The surface this binder covers is a hydrophobic hollow of strands and helices, edged by charged loops. It belongs to the target, an Activator of Hsp90 ATPase homologue 1/2-like C-terminal domain-containing protein from Actinomycetes. The binder is a nanobody, numbered sequentially along its chain rather than by an antibody scheme. All structures and binding outcomes here are computed, not measured.

Target sequence: MGRTDRASLLIHVDRTDVFAALTTREALLSWLPPQGMHGRFERFDLRQGGSYRLVLTYDDPSDAPGKTSADSDVSEARISRLVPGEQLVQQIDFESDDPAFQGTMQLEWNLRSVEEGTEVEIVARQVPDGIRARDHAQGITSSLANLAGYLEP

Starting nanobody: QVQLQESGGGLVQPGGSLRLSCAASGSTSSISYTGWYRQDPGKGRELVALIFSDGTTVYAGSVKGRFTISRDNAKNTVYLEMSSLKPEDTAVYYCNAKIFIGLGLFLSFWGQGTQVTVSS

Co-folded model of the target and the binder:
Amino acid sequence: MGRTDRASLLIHVDRTDVFAALTTREALLSWLPPQGMHGRFERFDLRQGGSYRLVLTYDDPSDAPGKTSADSDVSEARISRLVPGEQLVQQIDFESDDPAFQGTMQLEWNLRSVEEGTEVEIVARQVPDGIRARDHAQGITSSLANLAGYLEP
Amino acid sequence: QVQLQESGGGLVQPGGSLRLSCAASGSTSSISYTGWYRQDPGKGRELVALIFSDGTTVYAGSVKGRFTISRDNAKNTVYLEMSSLKPEDTAVYYCNAKIFIGLGLFLSFWGQGTQVTVSS
């Protein structure tokens, strides 16, 4: 079995608002792409048993010289569990023949109400060897900060 | 953004040696790993070697023991030292850098490629 990585953040809004930000097309497009990029969904079926395919593009095309359509940055996820306001579980297969990215990574989002808002936990299981622990911690932390920035006034 | 510039390709005899360089510029501190890939006409790109931000390396079985990937952090440059070259090593070699963003997302940046030809 692969490595398990975890991160959490207190977000100062109700868990229903957090869950909507994890499951709504417009919300995901607002906070999920990194700075300097925008996204579009080629497929968006966010229900248990559904899936999505997100394509990322630079806001300024000059920031991506030499990229072709075959070099587009894509994220694909299958939704294996969806419990409104409480949990979202995604299965991630990386589009790579690279041996360091074999297998399926599981992302669990766990939401728990606390006095000041919602404790948001991400648990990544079966993390491929190609995702080093320090890089993953940085990436998850940055993503949680973006989510909080989107939700909090 | 990361920009990659390869160099060092060329024509070499079987059994010879060649050193490829991949110079990175831009947001290079964010790079999670850099790799060399190669491609025959009409086929997909094949992994040759990877080097991660922590210095760990991975090699394709077909090149293990003959090729060495290394990195000079001061120059933001990754090298592929190729020895005991064979005709089947003939290909266009591409440098690729990846930035892991989290949540199953990563960004991938490719160089333009450099031709390696091994023939007598």
């Amino acid at each position: 079995m692969g490595r398990t990585d975890r991160a959490s953040l207190l977000i100062h809004v109700d868990r229903t608002d957090v869950f909507a930000a994890l499951t709504t097309r417009e919300a995901l497009l607002s906070w999920l792409p990194p700075q300097g990029m925008h996204g579009r969904f080629e497929r968006f079926d966010l229900r248990q048993g559904g899936s999505y395919r997100l394509v990322l593009t630079y806001d300024d095309p000059s920031d991506a010289p030499g990229k072709t359509s075959a070099d587009s940055d894509v994220s694909e996820a299958r939704i294996s569990r969806l419990v409104p306001g409480e949990q979202l579980v995604q299965q991630i297969d990386f589009e790579s023949d690279d041996p360091a990215f074999q297998g399926t990574m599981q992302l669990e989002w766990n939401l728990r109400s606390v006095e000041e808002g919602t404790e948001v936990e991400i648990v990544a299981r079966q993390v491929p060897d190609g995702i080093r622990a320090r890089d993953h911690a940085q990436g998850i932390t940055s993503s949680l900060a973006n989510l909080a920035g989107y939700l909090e006034p | 953004q990361v920009q990659l510039q390869e160099s060092g390709g060329g024509l070499v005899q079987p059994g010879g040696s060649l050193r490829l360089s991949c110079a990175a510029s831009g947001s290079t501190s964010s790079i999670s790993y850099t790799g060399w890939y190669r491609q025959d006409p009409g086929k997909g790109r094949e992994l040759v070697a990877l080097i991660f931000s922590d210095g760990t390396t991975v090699y394709a079985g077909s090149v293990k023991g003959r090729f060495t990937i290394s990195r000079d952090n001061a120059k933001n440059t990754v090298y592929l030292e190729m020895s005991s070259l064979k005709p089947e090593d003939t290909a266009v070699y591409y440098c690729n850098a990846k930035i892991f963003i989290g949540l199953g997302l990563f960004l991938s940046f490719w160089g333009q490629g450099t031709q390696v030809t091994v023939s007598s």

The nanobody's CDR3 loop reaches into the hollow, CDR2 lies beside target R132, and the framework meets the rim. Each round alters the nanobody and is compared with the baseline, the best design up to that point.

## Round 1: positions 52, 102 and 105

Here F to I at position 52, G to L at 102 and L to R at 105 are examined. Predicted binding is greatly diminished, and no reliable complex emerges. In the baseline, binder G102 skims the target helix bearing G139 and S143, and binder L105 rests against target L56 and S75. Crowding or a buried charge could be responsible, as could losing the CDR2 ring beside target R132.

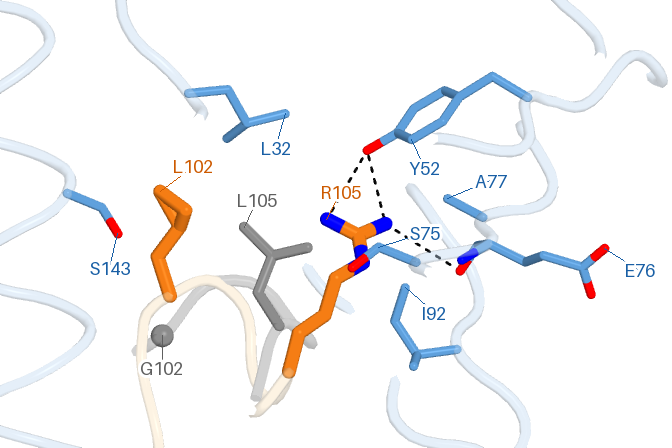
L to R at 105 and G to L at 102 near target L32, S75 and S143, with old side chains gray, new ones orange and target residues blue. The close-ups each come from a single predicted structure, whose polar contacts are dashed; the text goes by what most predictions agree on, which may be fewer bonds.

## Round 2: positions 32, 104 and 105

Engineered into the baseline, S to D at position 32, G to F at 104 and L to D at 105 loosen predicted binding drastically. The placement becomes too uncertain to read. Binder D32 would face the like charge of target D135, F104 would need room near target I92, and D105 would put a carboxylate beside target L56. Any of these might be costly.

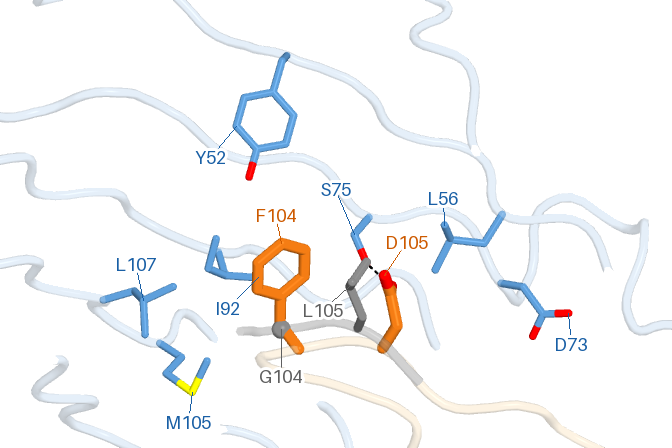
G to F at 104 and L to D at 105 among target L56, S75 and I92.

## Round 3: positions 33, 50 and 102

The combination of Y to S at position 33, L to I at 50 and G to E at 102 is evaluated, and the computed call is neutral. Binder E102 lies against target G139 and hydrogen-bonds to S143, so this site can accept a side chain. Meanwhile, binder S33 gives up most of the contact with target F101, which I50 only grazes. Gains and losses may cancel, and the baseline stays.

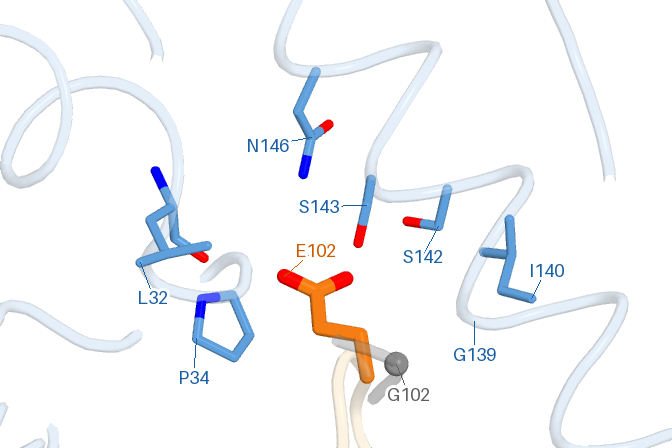
G to E at 102 beside target G139, I140 and S143.

## Round 4: positions 50, 52 and 107

Compared with the baseline, L to K at position 50, F to T at 52 and L to H at 107 are predicted to reduce affinity. Binder K50 gains a salt bridge to target E95, but the nanobody settles differently. Its T52 lacks the ring's contact with target G130 and R132, and its H107 only brushes target M37 and D73. The ion pair apparently cannot repay the lost packing.

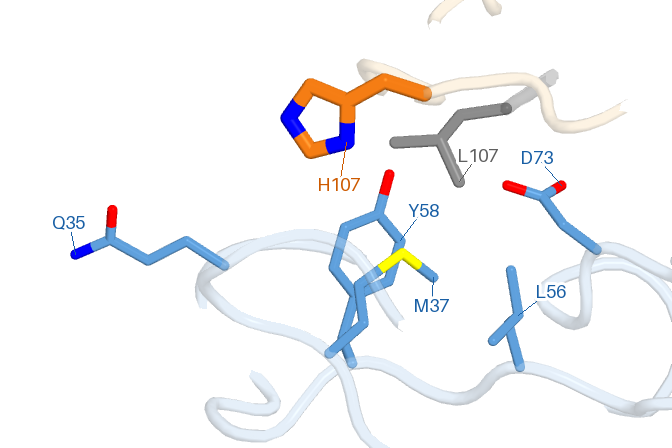
L to H at 107 near target M37, Y58 and D73.

## Round 5: positions 56, 100 and 106

After T to V at position 56, F to Y at 100 and F to I at 106, the nanobody is predicted to bind more tightly. Binder Y100 keeps its ring against target I131 and H136, reaches F94 and adds a hydrogen bond to H136. Binder I106 touches target F101 as well as F94, while V56 stays against target R132 without threonine's hydrogen bond. The credit cannot be divided, and all three changes enter the baseline.

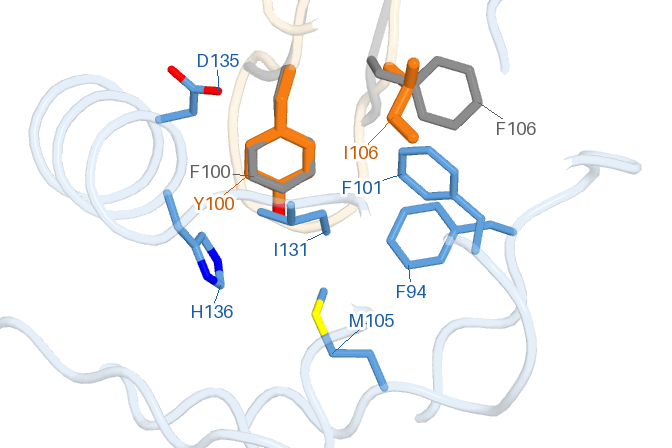
F to Y at 100 and F to I at 106 with target F94, F101, I131 and H136.

## Round 6: positions 54, 102 and 105

Together, D to Q at position 54, G to I at 102 and L to Y at 105 push predicted binding steeply downward. No dependable arrangement is found. Glutamine cannot reproduce the salt bridge from binder D54 to target R132, and both CDR3 changes add bulk, one beside the target helix and one against target L32 and L56. Lost charge and crowding are both plausible causes.

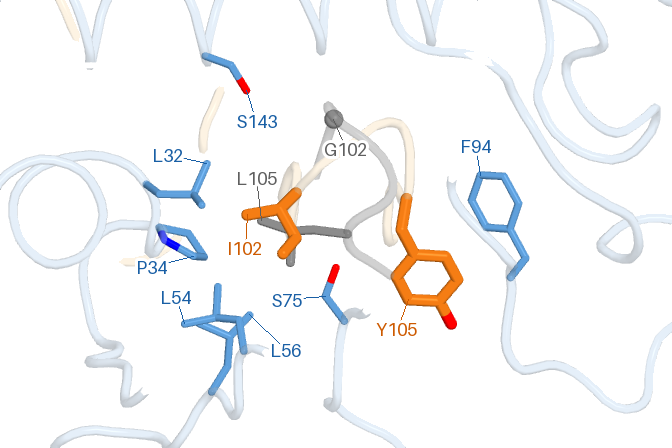
L to Y at 105 and G to I at 102 near target L32, L56 and S143.

## Round 7: position 104

Here G to E at position 104, in CDR3, is examined alone. Predicted binding is enhanced. The glycine made only glancing contact with the hollow, whereas glutamate lies along target I92 and Y52, hydrogen-bonds to that tyrosine, and bonds to target S75 through a backbone group. Binder L105 loses its own contact with S75.

The glutamate seems to fill spare room while finding polar partners for its tip, showing how a largely hydrophobic site can welcome an acid. It joins the baseline.

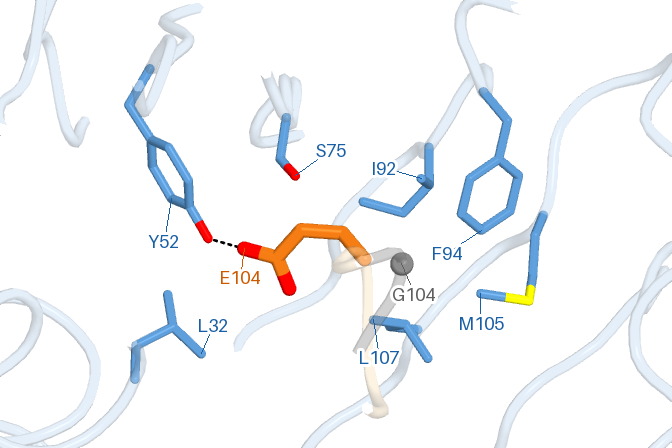
G to E at 104 among target Y52, S75 and I92.

## Round 8: positions 33, 50 and 54

Introduced into the baseline, Y to N at position 33, L to W at 50 and D to H at 54 loosen predicted binding severely. The complex cannot be modelled with confidence. Binder Y33 and L50 had both met target D98, with Y33 also covering F101. Disturbing that patch while removing the acid opposite target R132 may cost too much at once.

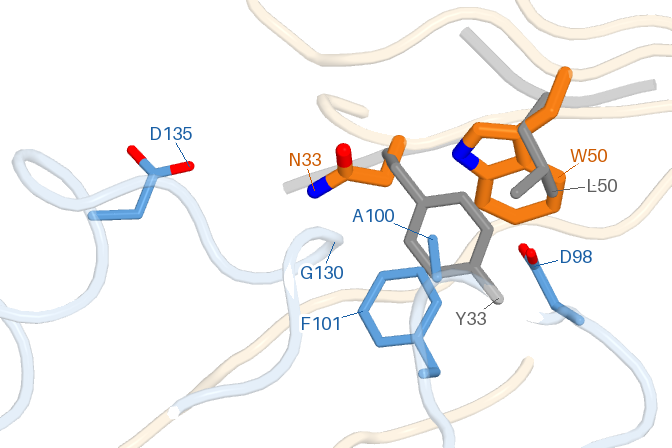
Y to N at 33 and L to W at 50 near target D98, A100 and F101.

## Round 9: positions 102, 103 and 104

For G to T at position 102, L to G at 103 and E to T at 104, the computed verdict is strongly unfavorable. Binder L103 had filled a pocket formed by target W31, L107, W109 and S143, where glycine offers only a backbone hydrogen bond to S143. Binder T104 bonds to target S75 but no longer to Y52, and T102 adds little. The emptied pocket is a likely contributor.

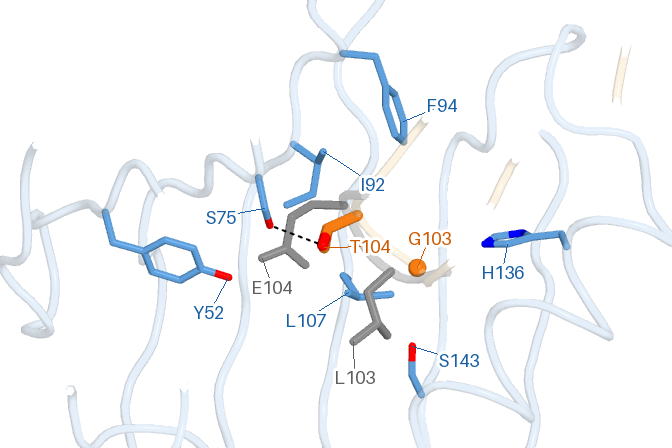
E to T at 104 and L to G at 103 with target Y52, S75, L107 and S143.

## Round 10: positions 52, 100 and 104

Relative to the baseline, F to Y at position 52, Y to P at 100 and E to R at 104 are predicted to reduce affinity sharply. Binder P100 abandons target I131 and H136, the new CDR2 tyrosine retains only target R132, and the nanobody changes position. Binder R104 still hydrogen-bonds to the target's Y52, so that bond alone is not enough. Proline may also distort CDR3.

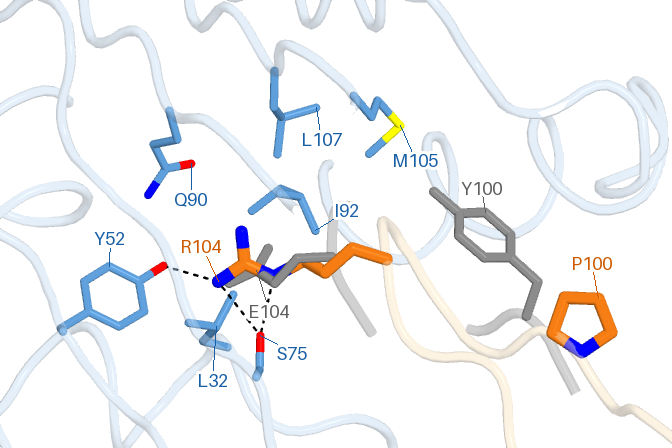
E to R at 104 and Y to P at 100, with target Y52, S75 and I92 drawn.

## Round 11: positions 103, 108 and 109

After L to D at position 103, S to N at 108 and F to L at 109, the nanobody is expected to bind far more loosely. Its location on the target is unresolved. Binder S108 and F109 had met target S72 and Y58 at the rim, and those contacts may suffer. The stronger suspect is binder D103, whose charge would be expensive to bury among the target's tryptophans.

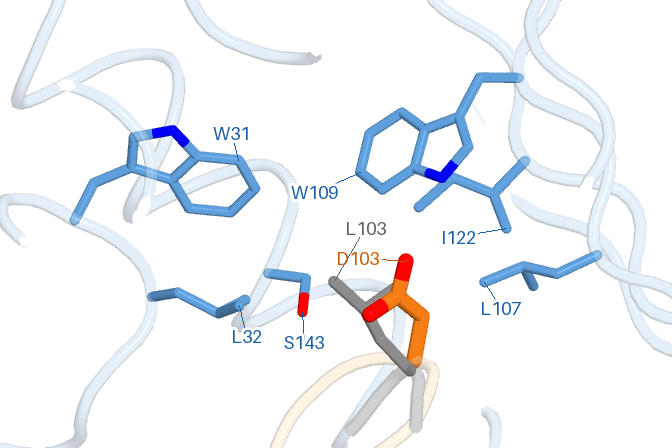
L to D at 103 near target W31, L107 and W109.

## Round 12: positions 54, 103 and 107

In combination, D to Y at position 54, L to A at 103 and L to Y at 107 drive predicted binding far downward. No trustworthy complex results. Alanine would leave much of the pocket by target W109 vacant, while the tyrosines replace the acid paired with target R132 and the leucine against target M37. Their separate costs are unknown.

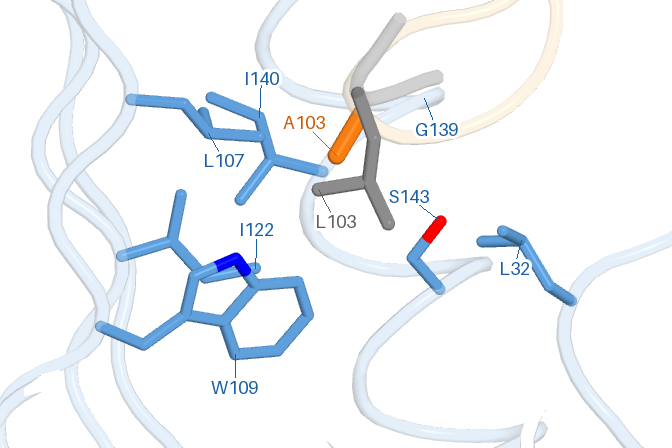
L to A at 103 near target L107, W109 and I122.

## Round 13: position 108

Here S to D at position 108, late in CDR3, is examined. Predicted binding is diminished. The serine touched target S72 and shared a backbone hydrogen bond with it, whereas the aspartate has such a bond with target K67 but forms no salt bridge. The contacts do not clearly explain the decline, though repulsion from target D71 and D73 is possible.

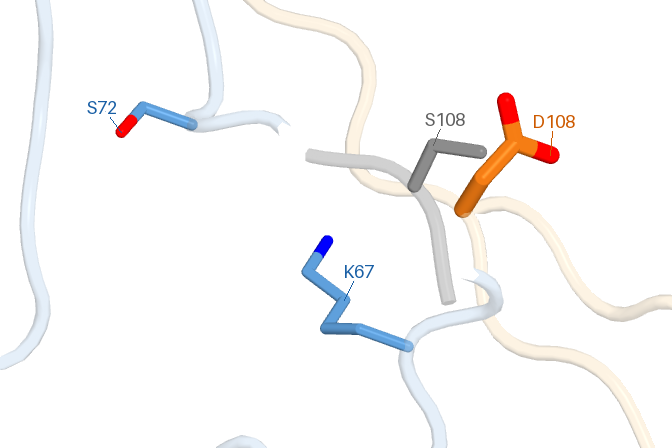
S to D at 108 with target K67 and S72.

## Round 14: positions 54, 100 and 106

Built into the baseline, D to G at position 54, Y to F at 100 and I to F at 106 loosen predicted binding greatly. The nanobody finds no convincing placement. Both phenylalanines were present in the starting complex, so suspicion falls on the lost salt bridge to target R132. They might, however, fit less well alongside binder E104, and F100 cannot supply tyrosine's hydrogen bond to target H136.

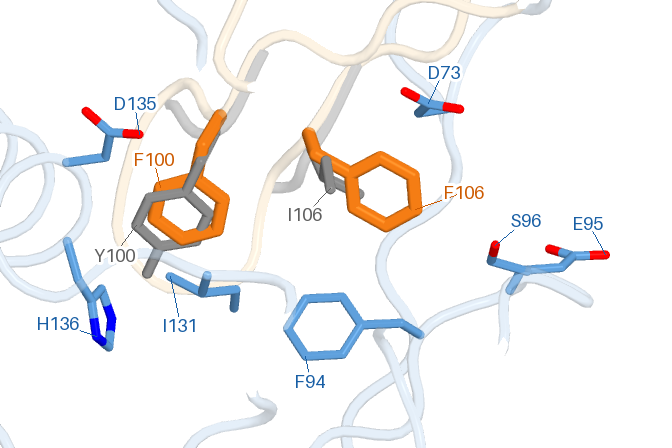
Y to F at 100 and I to F at 106 near target F94, I131 and H136.

## Round 15: positions 32, 100 and 109

When S to R at position 32, Y to W at 100 and F to I at 109 are evaluated, the computed call is unfavorable. Binder W100 meets target P34 instead of I131 and H136, and binder I109 trades target Y58 for A70 as the nanobody repositions. Binder R32 stays only loosely near target D135, despite their opposite charges. A larger ring apparently does not guarantee a better fit.

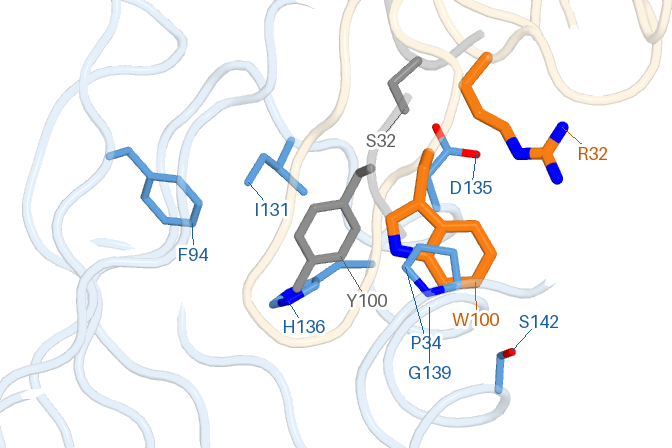
Y to W at 100 and S to R at 32 near target P34, D135 and H136.

## Round 16: position 103

Compared with the baseline, L to W at position 103 is predicted to reduce affinity greatly. Tryptophan still meets target L107 and W109, but exchanges W31 and S143 for L32 and Q90. Next door, binder E104 loses its packing against target Y52. This isolated change suggests a pocket with a size limit, where hydrophobicity alone does not suffice.

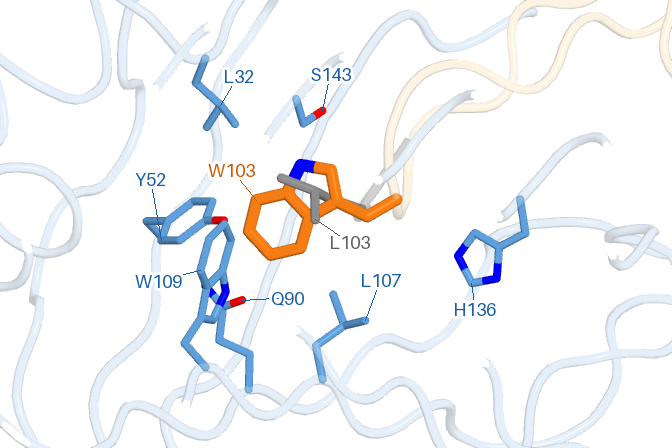
L to W at 103 among target L32, Q90, L107 and W109.

## Round 17: position 52

After F to M at position 52, in CDR2, the nanobody is predicted to bind about as before. Methionine keeps target G130 and R132 and exchanges A100 for D129. A flexible nonpolar chain seems able to cover this patch about as well as a ring. The baseline retains phenylalanine.

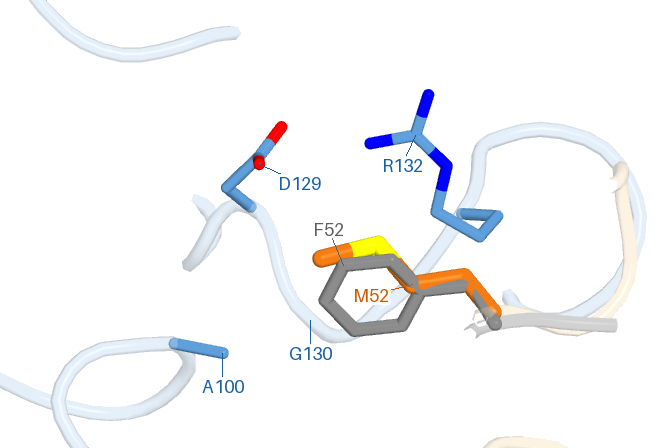
F to M at 52 near target A100, D129, G130 and R132.

## Round 18: positions 33, 50 and 58

Together, Y to V at position 33, L to H at 50 and V to S at 58 push predicted binding upward. Binder H50 takes over the hydrogen bond to target D98 from Y33, while V33 keeps contact with target F101. Binder S32 and Y37 gain hydrogen bonds to target D135 and D97, although binder S53 loses its bond to D135. Position 58 has no lasting contact before or after. A better match to the acidic loop may explain the gain, but no change is isolated, and all three are kept.

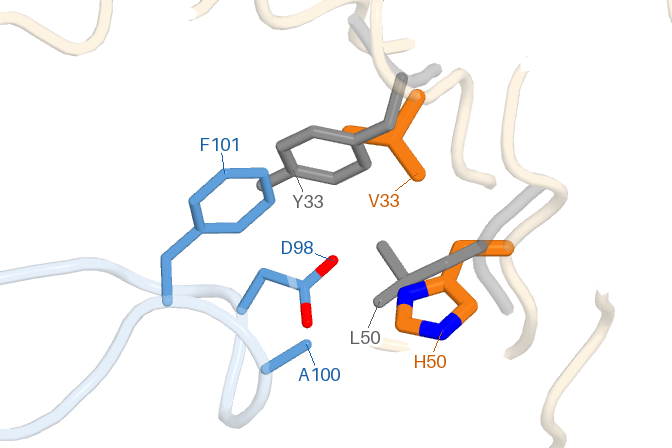
Y to V at 33 and L to H at 50 with target D98, A100 and F101.

## What the predictions favor

The best design combines the changes from rounds 5, 7 and 18. It is predicted to bind far better than the starting nanobody, with a confidently modelled interface.

Final nanobody: QVQLQESGGGLVQPGGSLRLSCAASGSTSSISVTGWYRQDPGKGRELVAHIFSDGVTSYAGSVKGRFTISRDNAKNTVYLEMSSLKPEDTAVYYCNAKIYIGLELILSFWGQGTQVTVSS

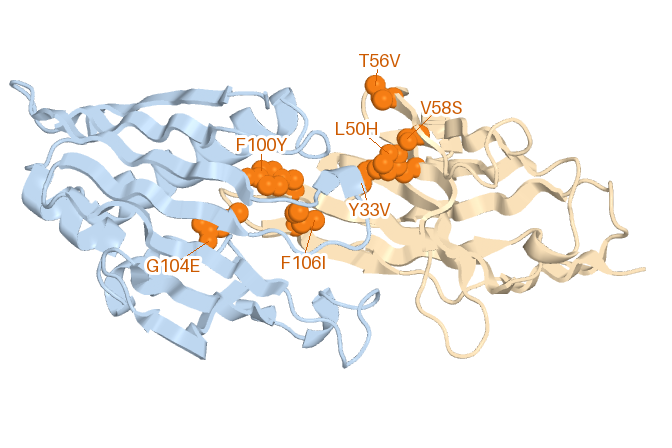
The whole final complex, with the target pale blue, the binder pale orange and side chains that differ from the start as orange spheres.

In the hollow, the predictions favor a closely fitted CDR3. Binder position 103 suits leucine against target W31, L107 and W109. Position 104 suits glutamate, which reaches target Y52 and S75 and is the only improvement shown in isolation. The best design also has tyrosine at 100 for target H136, isoleucine at 106 between target F94 and F101, and leucines at 105 and 107 against target L56 and M37.

At the rim, the favored binder meets target R132 with aspartate at 54, flanked by phenylalanine or methionine at 52 and valine at 56. It offers target D97 and D98 polar partners, namely Y37, K98 and H50, and places valine at 33 against target F101.

The clearest changes to avoid are tryptophan at binder position 103 and aspartate at 108. Shrinking or charging 103, replacing L105 or D54, and putting bulky aliphatic residues at 102 also accompany large predicted losses, though always alongside other changes. Overall, the predictions favor nonpolar side chains sized to their pockets and polar groups placed where a partner is within reach.